# Side-chain substitutions in an antibody against a phosphopantetheine-binding protein

The target is a phosphopantetheine-binding protein from Actinomycetes, possibly one domain of a larger chain. The site combines a hydrophobic, mostly helical patch with a short loop flanked by acidic residues.

Target sequence: MSVDVFAFLVDALKSMNYDTSSVTRETALGANGLELESLAVAEVSIQVEDAYGVRFDEDEAERLAMMTVGDLADEITARMGQK

The binder is an antibody Fv, with these starting VH and VL sequences: VH: EVQLVESGGGLVQPGGSLRLSCAASGFIFRVSKMNWVRQAPGKGLEWVGEIERRAGTYTTHYAESVKGRFTISRDDSKNSLYLQMNSLKTEDTAVYYCARGSAYALFVSPEVNASAPWGQGTTVTVSS VL: DIVMTQTPLSLSVTPGQPASISCKSSQSLLNKYGVNRLNWVLQKPGQSPQRLIYEASRRASGVPDRFSGSGSGTDFTLKISRVEAEDVGVYYCMQDLGPWTFGQGTKLEIK

Here is the predicted structure of the unmutated complex.
Amino acid sequence: MSVDVFAFLVDALKSMNYDTSSVTRETALGANGLELESLAVAEVSIQVEDAYGVRFDEDEAERLAMMTVGDLADEITARMGQK
Amino acid sequence: EVQLVESGGGLVQPGGSLRLSCAASGFIFRVSKMNWVRQAPGKGLEWVGEIERRAGTYTTHYAESVKGRFTISRDDSKNSLYLQMNSLKTEDTAVYYCARGSAYALFVSPEVNASAPWGQGTTVTVSS
Amino acid sequence: DIVMTQTPLSLSVTPGQPASISCKSSQSLLNKYGVNRLNWVLQKPGQSPQRLIYEASRRASGVPDRFSGSGSGTDFTLKISRVEAEDVGVYYCMQDLGPWTFGQGTKLEIK
């Protein structure tokens, strides 16, 4: 389940021309990691909602910014079971 | 910097139609819920409606006072928000503002969260 | 609809003195993440509205630190520690937990 979401996130980043060759579950999304641009963050958010029906509110932004790619995959997976 | 610029206001007779536009810049428009708010002369602020992108479609909600007469739309490729106003009444006379609401995003920069962009407004006068 | 009630509706303040405005909501404004969806908005004479405070207590960009917001749930307060001439205008509380609703406004004047 969360492995599938991790692969989805890596594919989304790759499609936006990020170098994903060294991305692991422990790779940080922000500083010291991918340092995603705002446009990339917006695009990933849209793809996640379209694929999994999972939506993140701006009230969560600070918490989400501290996550790794693996943490985000697990969070998406956890929310997929909620409606 | 975040900017919202409304346009399209003017004088129109009751029963007429008018289309307002809002040009947005300086933030990720397509993940933002957008709102129309109006202020009648000498009155307080009144919410008109909202639009957001949700699971590949656009979802809108309207104040009861405008439901069935007003339609909100957006063009995310042009960072533009629209308000189509039909069957206008004199009580629709107001300054109309667009305003950014909440965003759905995995991360939003602190600047976006701290920003409170309201446009300069565009005046609609409905009078015979 | 969430009803927002402001008091007072009018306030006349000597420059340099503090001011306080109360806002009460008809239901809790805490969302499921523990964030109060309460905003304070100022409309200066002849200008469009501008947000002063979001999430009940966070100052918007460029807002002086003499403005502070407090409260939670249904009871909120905006304070201005030392009122200046540029602070005149109408102050609205506004909730964005659901479809936006505004308080009646509080007109602040210098006496």

All structures here, and all gains, losses and neutral effects, are computational estimates rather than measurements. Numbering is sequential along each chain. Binder residues carry VH or VL, and unprefixed residues belong to the target.

At the start, CDR-H1 lies against the helix running through A42 and I46, while CDR-H2 meets E49, D50 and R55. CDR-H3 pairs with the backbone of F56 and E58 and reaches into the hydrophobic patch. VL faces the acidic stretch around D59. Each variant is built on and compared with the parent sequence, meaning the best design so far.

## The acidic stretch and the neighbouring helix

Introduced into the binder, VH I28L/VL R37N gives a lower predicted affinity. In the parent, VH I28 rests on S38, L39 and A42, and VL R37 forms a salt bridge with D59. Leucine branches differently and asparagine lacks the charge, so either could be responsible. The variant has no reliable modelled pose, and the parent sequence stays.

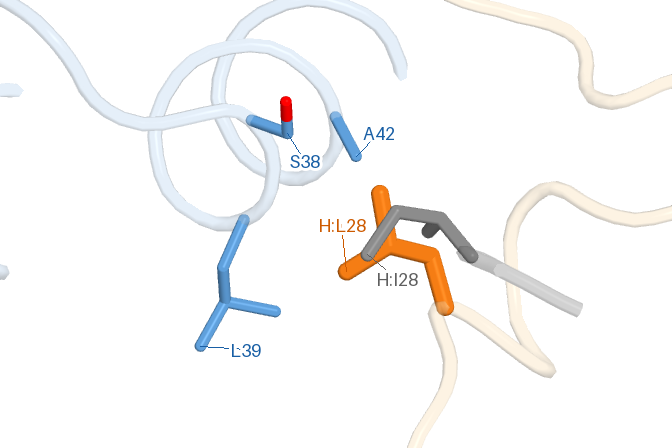
VH I28L near S38, L39 and A42, with the old side chain gray, the new one orange and target residues blue. Here and below, any dashes link polar atoms that lie close in one sampled model; some don't hold up in repeat predictions, and the text doesn't count them.

The binder bearing VH S102K is predicted to engage the target far more tightly than the parent does. Serine only touches E58, whereas lysine keeps that contact and forms salt bridges with D57 and D59. A long, positive side chain appears to suit this acidic cluster well enough to outweigh losses elsewhere, including the hydrogen bond from VL Y33 to E60. This variant becomes the parent sequence.

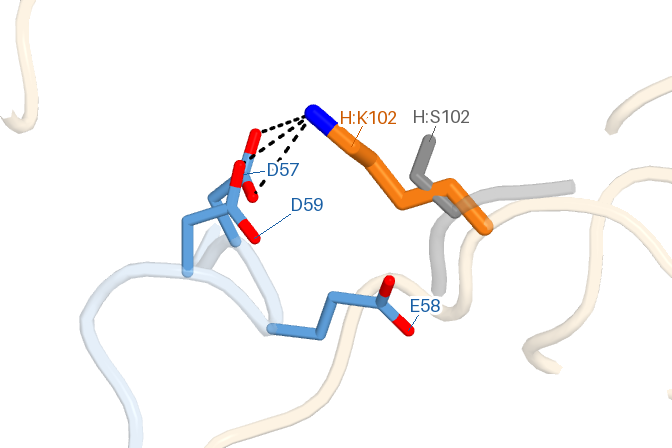
VH S102K beside target D57, E58 and D59.

With VH E52D/VL Y33K in place, the binder is expected to hold the target much more loosely. In the parent, VH E52 pairs with R55, and the VL Y33 ring lies across D57, D59 and E60. The shorter aspartate may not reach its partner, and lysine lacks the ring's flat surface, but no dependable pose confirms either idea. Neither substitution is kept.

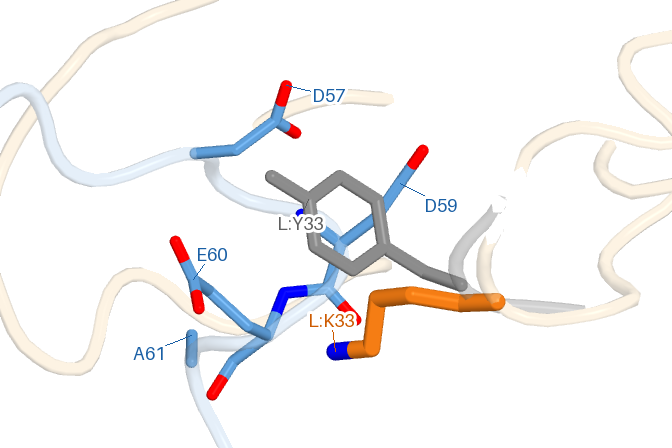
VL Y33K, laid onto the earlier design's pose, near target D57, D59, E60 and A61.

In the VH R30K/VH L106Y variant, predicted recognition of the target is poorer than in the parent. VH K30 preserves the salt bridge to E43 and the contact with I46. VH Y106 still meets F56 and L72 and adds packing against V44, S45 and V48, but VH K102 loses its salt bridge to D59. Fitting the larger ring may shift the loop at the expense of charge pairing. The parent is retained.

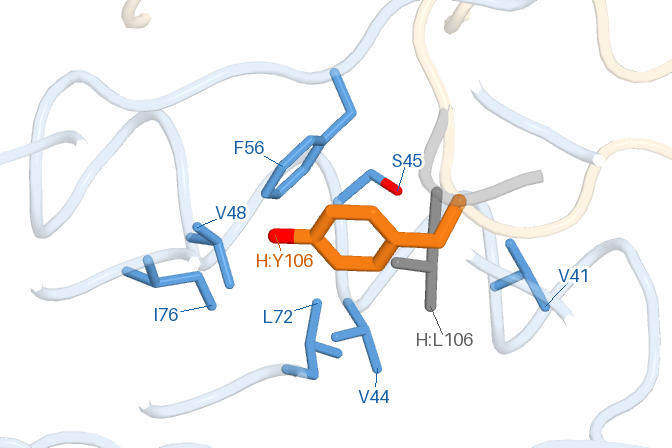
VH L106Y among target V44, S45, V48, F56 and L72.

Modelling VL Y33L/VL R37L suggests much poorer binding, and the pair is dropped. The parent's tyrosine covers D57, D59 and E60, and its arginine bridges to E58 and D59. The variant cannot be placed with confidence, but leucines offer carboxylates neither charge nor hydrogen bonds, which plausibly explains the loss.

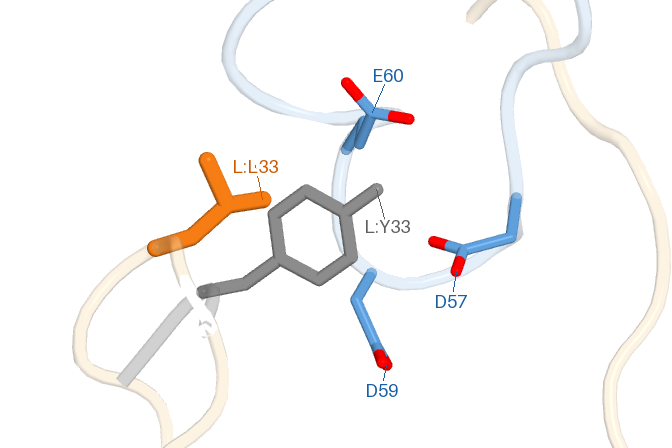
VL Y33L beside target D57, D59 and E60.

## The target loop and its flanks

VH R53K/VH Y104H gives a severely compromised computed affinity. In the parent, VH R53 forms a salt bridge with D50 and a backbone hydrogen bond with R55, while VH Y104 lies along R55, F56 and D57. Lysine keeps the charge without arginine's spread of hydrogen-bond donors, and histidine is a smaller ring. With the pose uncertain, the cause remains open. The parent stands.

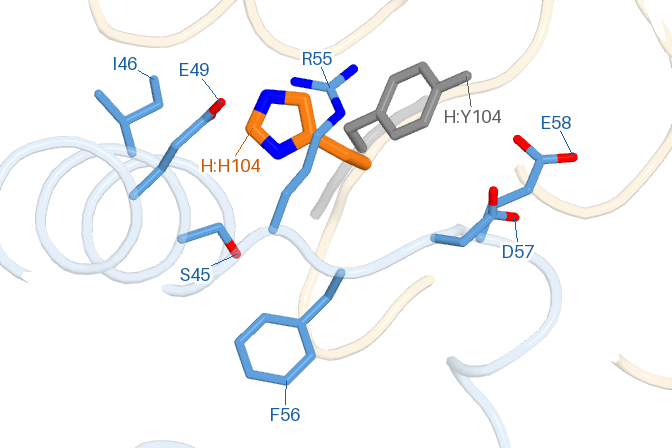
VH Y104H near target E49, R55, F56 and D57.

The binder bearing VH R53K/VL R37N is predicted to engage the target far less tightly, and is also set aside. It replaces the arginines that pair with D50 and with E58 and D59, and again yields no trustworthy pose. Each substitution has now appeared in two weaker variants, which casts suspicion on both without isolating either.

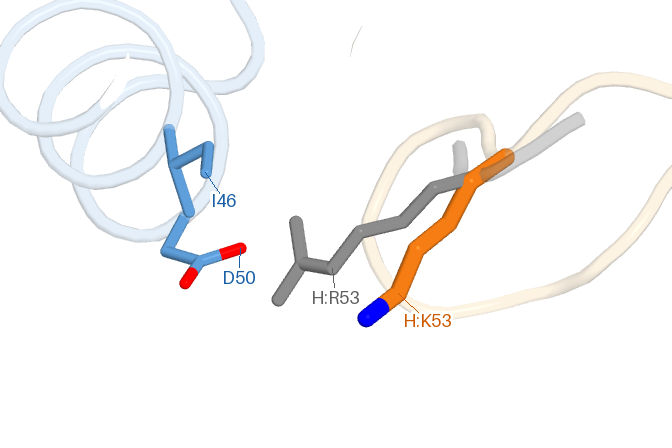
VH R53K beside target I46 and D50.

Once VH A105L is made, the binder is expected to bind more loosely. Leucine keeps alanine's backbone hydrogen bond with F56 and adds contacts with V41 and A42, so the contacts alone do not explain the decline. One possibility is that a bulky side chain crowds the space beside the helix. Alanine stays.

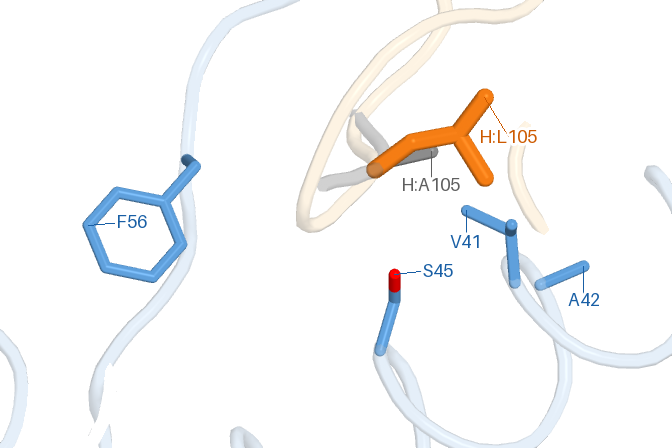
VH A105L near target V41, A42, S45 and F56.

In the VH R30I/VH A103I variant, predicted recognition improves over the parent. VH I30 gives up the salt bridge to E43 but stays against I46, a natural partner for a hydrophobic side chain. VH I103 keeps the backbone hydrogen bonds to E58, and its β-branching might steady an extended backbone. The contacts show no clear source for the gain, and both substitutions enter the parent sequence together.

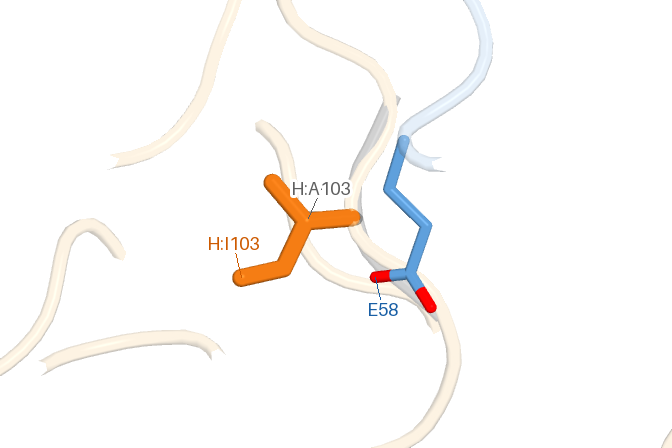
VH A103I beside target E58.

Modelling VH N113L/VL N31S suggests better binding. VH N113 only grazes E58, whereas leucine settles against it, and the smaller VL S31 preserves the hydrogen bond to D59. Nearby, VH Y104 gains contact with F56 and VL Y33 recovers its hydrogen bond to E60. The pair may allow a closer fit around the acidic stretch, and both are carried forward.

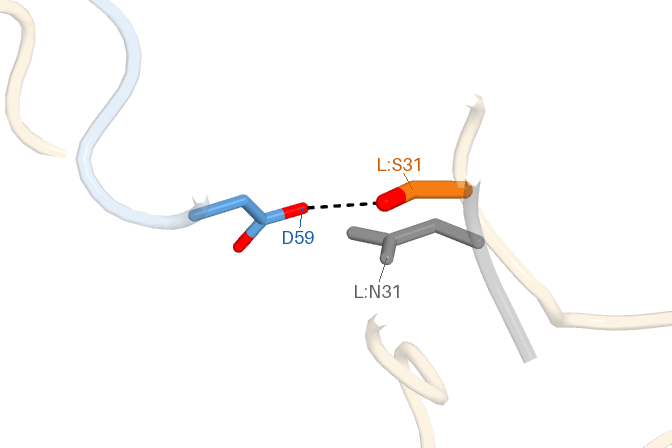
VL N31S beside target D59.

## The hydrophobic patch and its charged surroundings

Introduced into the binder, VH V31M/VH F107V leaves predicted affinity about the same. Methionine adds S45 to the contacts valine makes with A42 and I46. VH F107 spans L29, V41, L64 and A65, but valine there reaches only V41. A gain may offset a loss, or both effects may be small. The parent is unchanged.

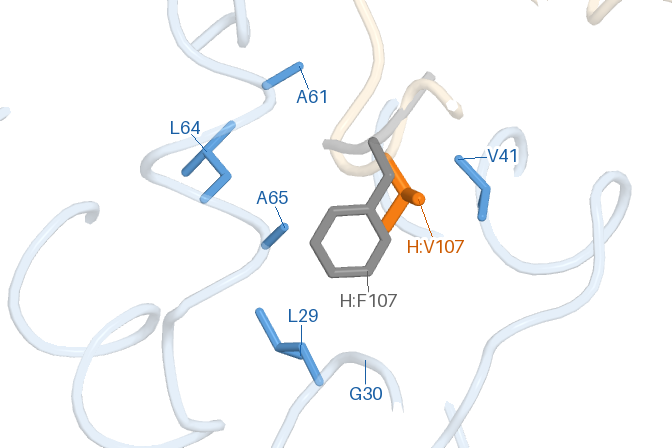
VH F107V near target L29, V41, L64 and A65.

The binder bearing VH V31M/VL Y33R is computed to engage the target less tightly. Methionine makes the same contacts as in the previous variant. VL R33 forms a salt bridge with E60, but loses tyrosine's packing on D57 and E60 and comes close to the positive R79. Repulsion and lost packing may outweigh the new pairing, although the methionine could also contribute. Neither is kept.

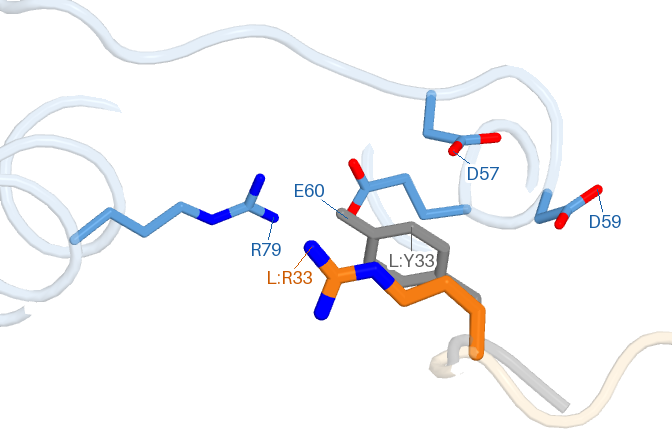
VL Y33R near target D57, D59, E60 and R79.

With VH R53N alone, the binder is expected to bind far more loosely. Asparagine hydrogen-bonds to R55 but gives up the salt bridge to D50. Neighbouring VH R54 takes over that pairing and leaves R55, while VH A55 loses its backbone hydrogen bond to E49. VH R53 therefore seems to organize CDR-H2 as well as supply charge, and it stays.

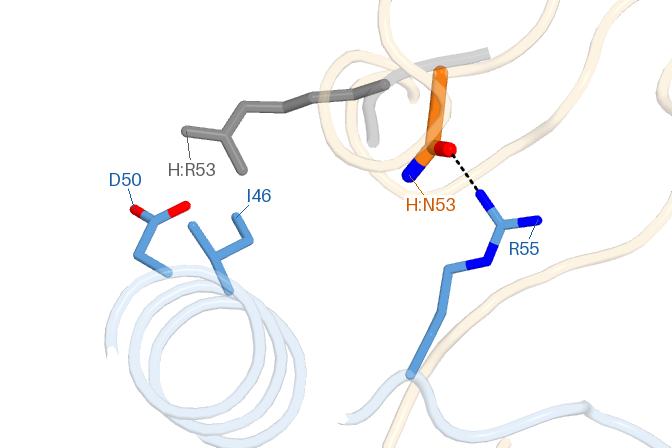
VH R53N near target I46, D50 and R55.

In the VH K102Y/VL Y33R variant, predicted recognition is much poorer. VH Y102 touches E58 and hydrogen-bonds to D59, but lysine's salt bridges to D57 and D59 are gone. VL R33 again pairs with E60, this time near both R63 and R79. Positive charge has probably moved from a favorable spot to a mixed one, and the parent is retained.

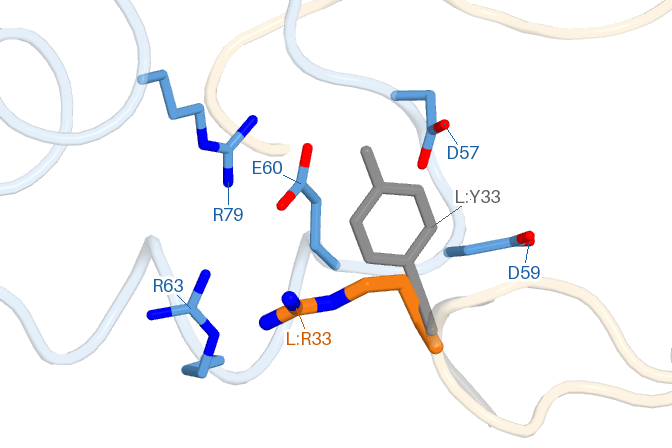
VL Y33R with target D59, E60, R63 and R79.

## Backbone contacts of CDR-H3 and CDR-H2

Modelling VH A105Y suggests poorer binding. Like leucine at this position, tyrosine keeps the backbone bond to F56 and adds contacts with V41 and A42. Two different large side chains now fare worse than alanine, which supports the inference that room is limited. Alanine is kept.

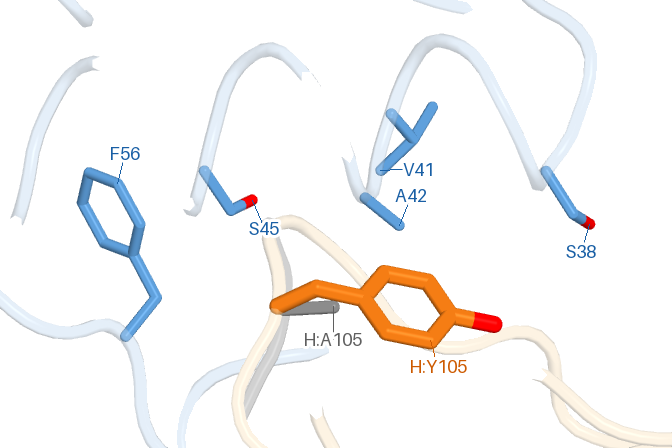
VH A105Y near target V41, A42, S45 and F56.

VH Y104D/VL Y33K gives a sharply reduced predicted affinity and is discarded. The new residues form salt bridges with R55 and E60, respectively, but VH D104 also sits near D57 and VL K33 near R79. The backbone-to-backbone bonds from VH I103 to E58 and VH A105 to F56 disappear, as does the bridge from VH K102 to D59. The new charge pairs apparently cannot repay this disruption.

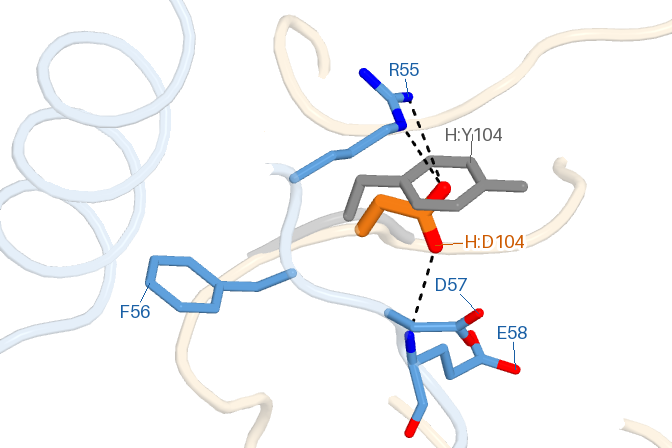
VH Y104D beside target R55, F56, D57 and E58.

The binder bearing VH A55S is predicted to engage the target about as tightly as the parent does. Both residues make the same backbone hydrogen bond to E49, and the added hydroxyl finds no new partner. The parent sequence stays.

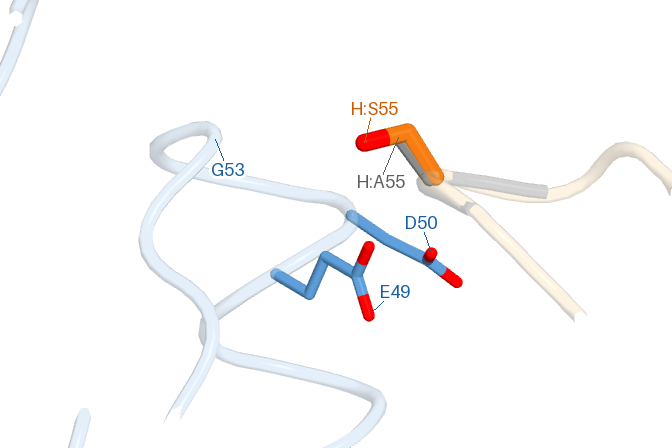
VH A55S near target E49, D50 and G53.

## What the interface asks of a binder

The best design carries VH R30I/S102K/A103I/N113L and VL N31S. Its interface is modelled with confidence, and its predicted binding is far better than that of the start.

Final sequences: VH: EVQLVESGGGLVQPGGSLRLSCAASGFIFIVSKMNWVRQAPGKGLEWVGEIERRAGTYTTHYAESVKGRFTISRDDSKNSLYLQMNSLKTEDTAVYYCARGKIYALFVSPEVLASAPWGQGTTVTVSS VL: DIVMTQTPLSLSVTPGQPASISCKSSQSLLSKYGVNRLNWVLQKPGQSPQRLIYEASRRASGVPDRFSGSGSGTDFTLKISRVEAEDVGVYYCMQDLGPWTFGQGTKLEIK

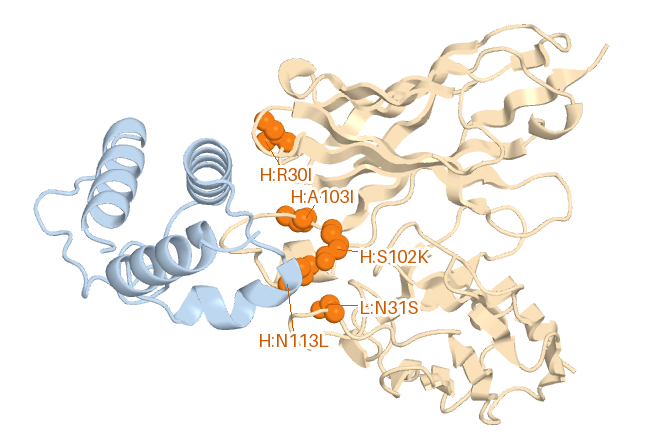
The final complex, with the target pale blue, the binder pale orange and side chains that differ from the start as orange spheres.

The predictions favor well-placed positive charge. The clearest cases, each supported by a single substitution, are lysine at VH 102 for D57 and D59, and arginine at VH 53 for D50. Paired substitutions also argue, less directly, for keeping VL R37 against E58 and D59, VH E52 against R55, and the tyrosines at VH 104 and VL 33.

In CDR-H3, the models favor intact backbone pairing with F56 and E58, a small residue at VH 105, and hydrophobic side chains at VH 106 and 107, although the latter may not need a ring. Isoleucines at VH 30 and 103 are favored as a pair, as are VH L113 and VL S31. VH 55 accepts alanine or serine.

The predictions discourage bulk at VH 105, removal of the cations facing D50 and D59, and charged replacements for the tyrosines, where like charges lie nearby. On this target, an added contact or salt bridge is best weighed against the interactions it displaces.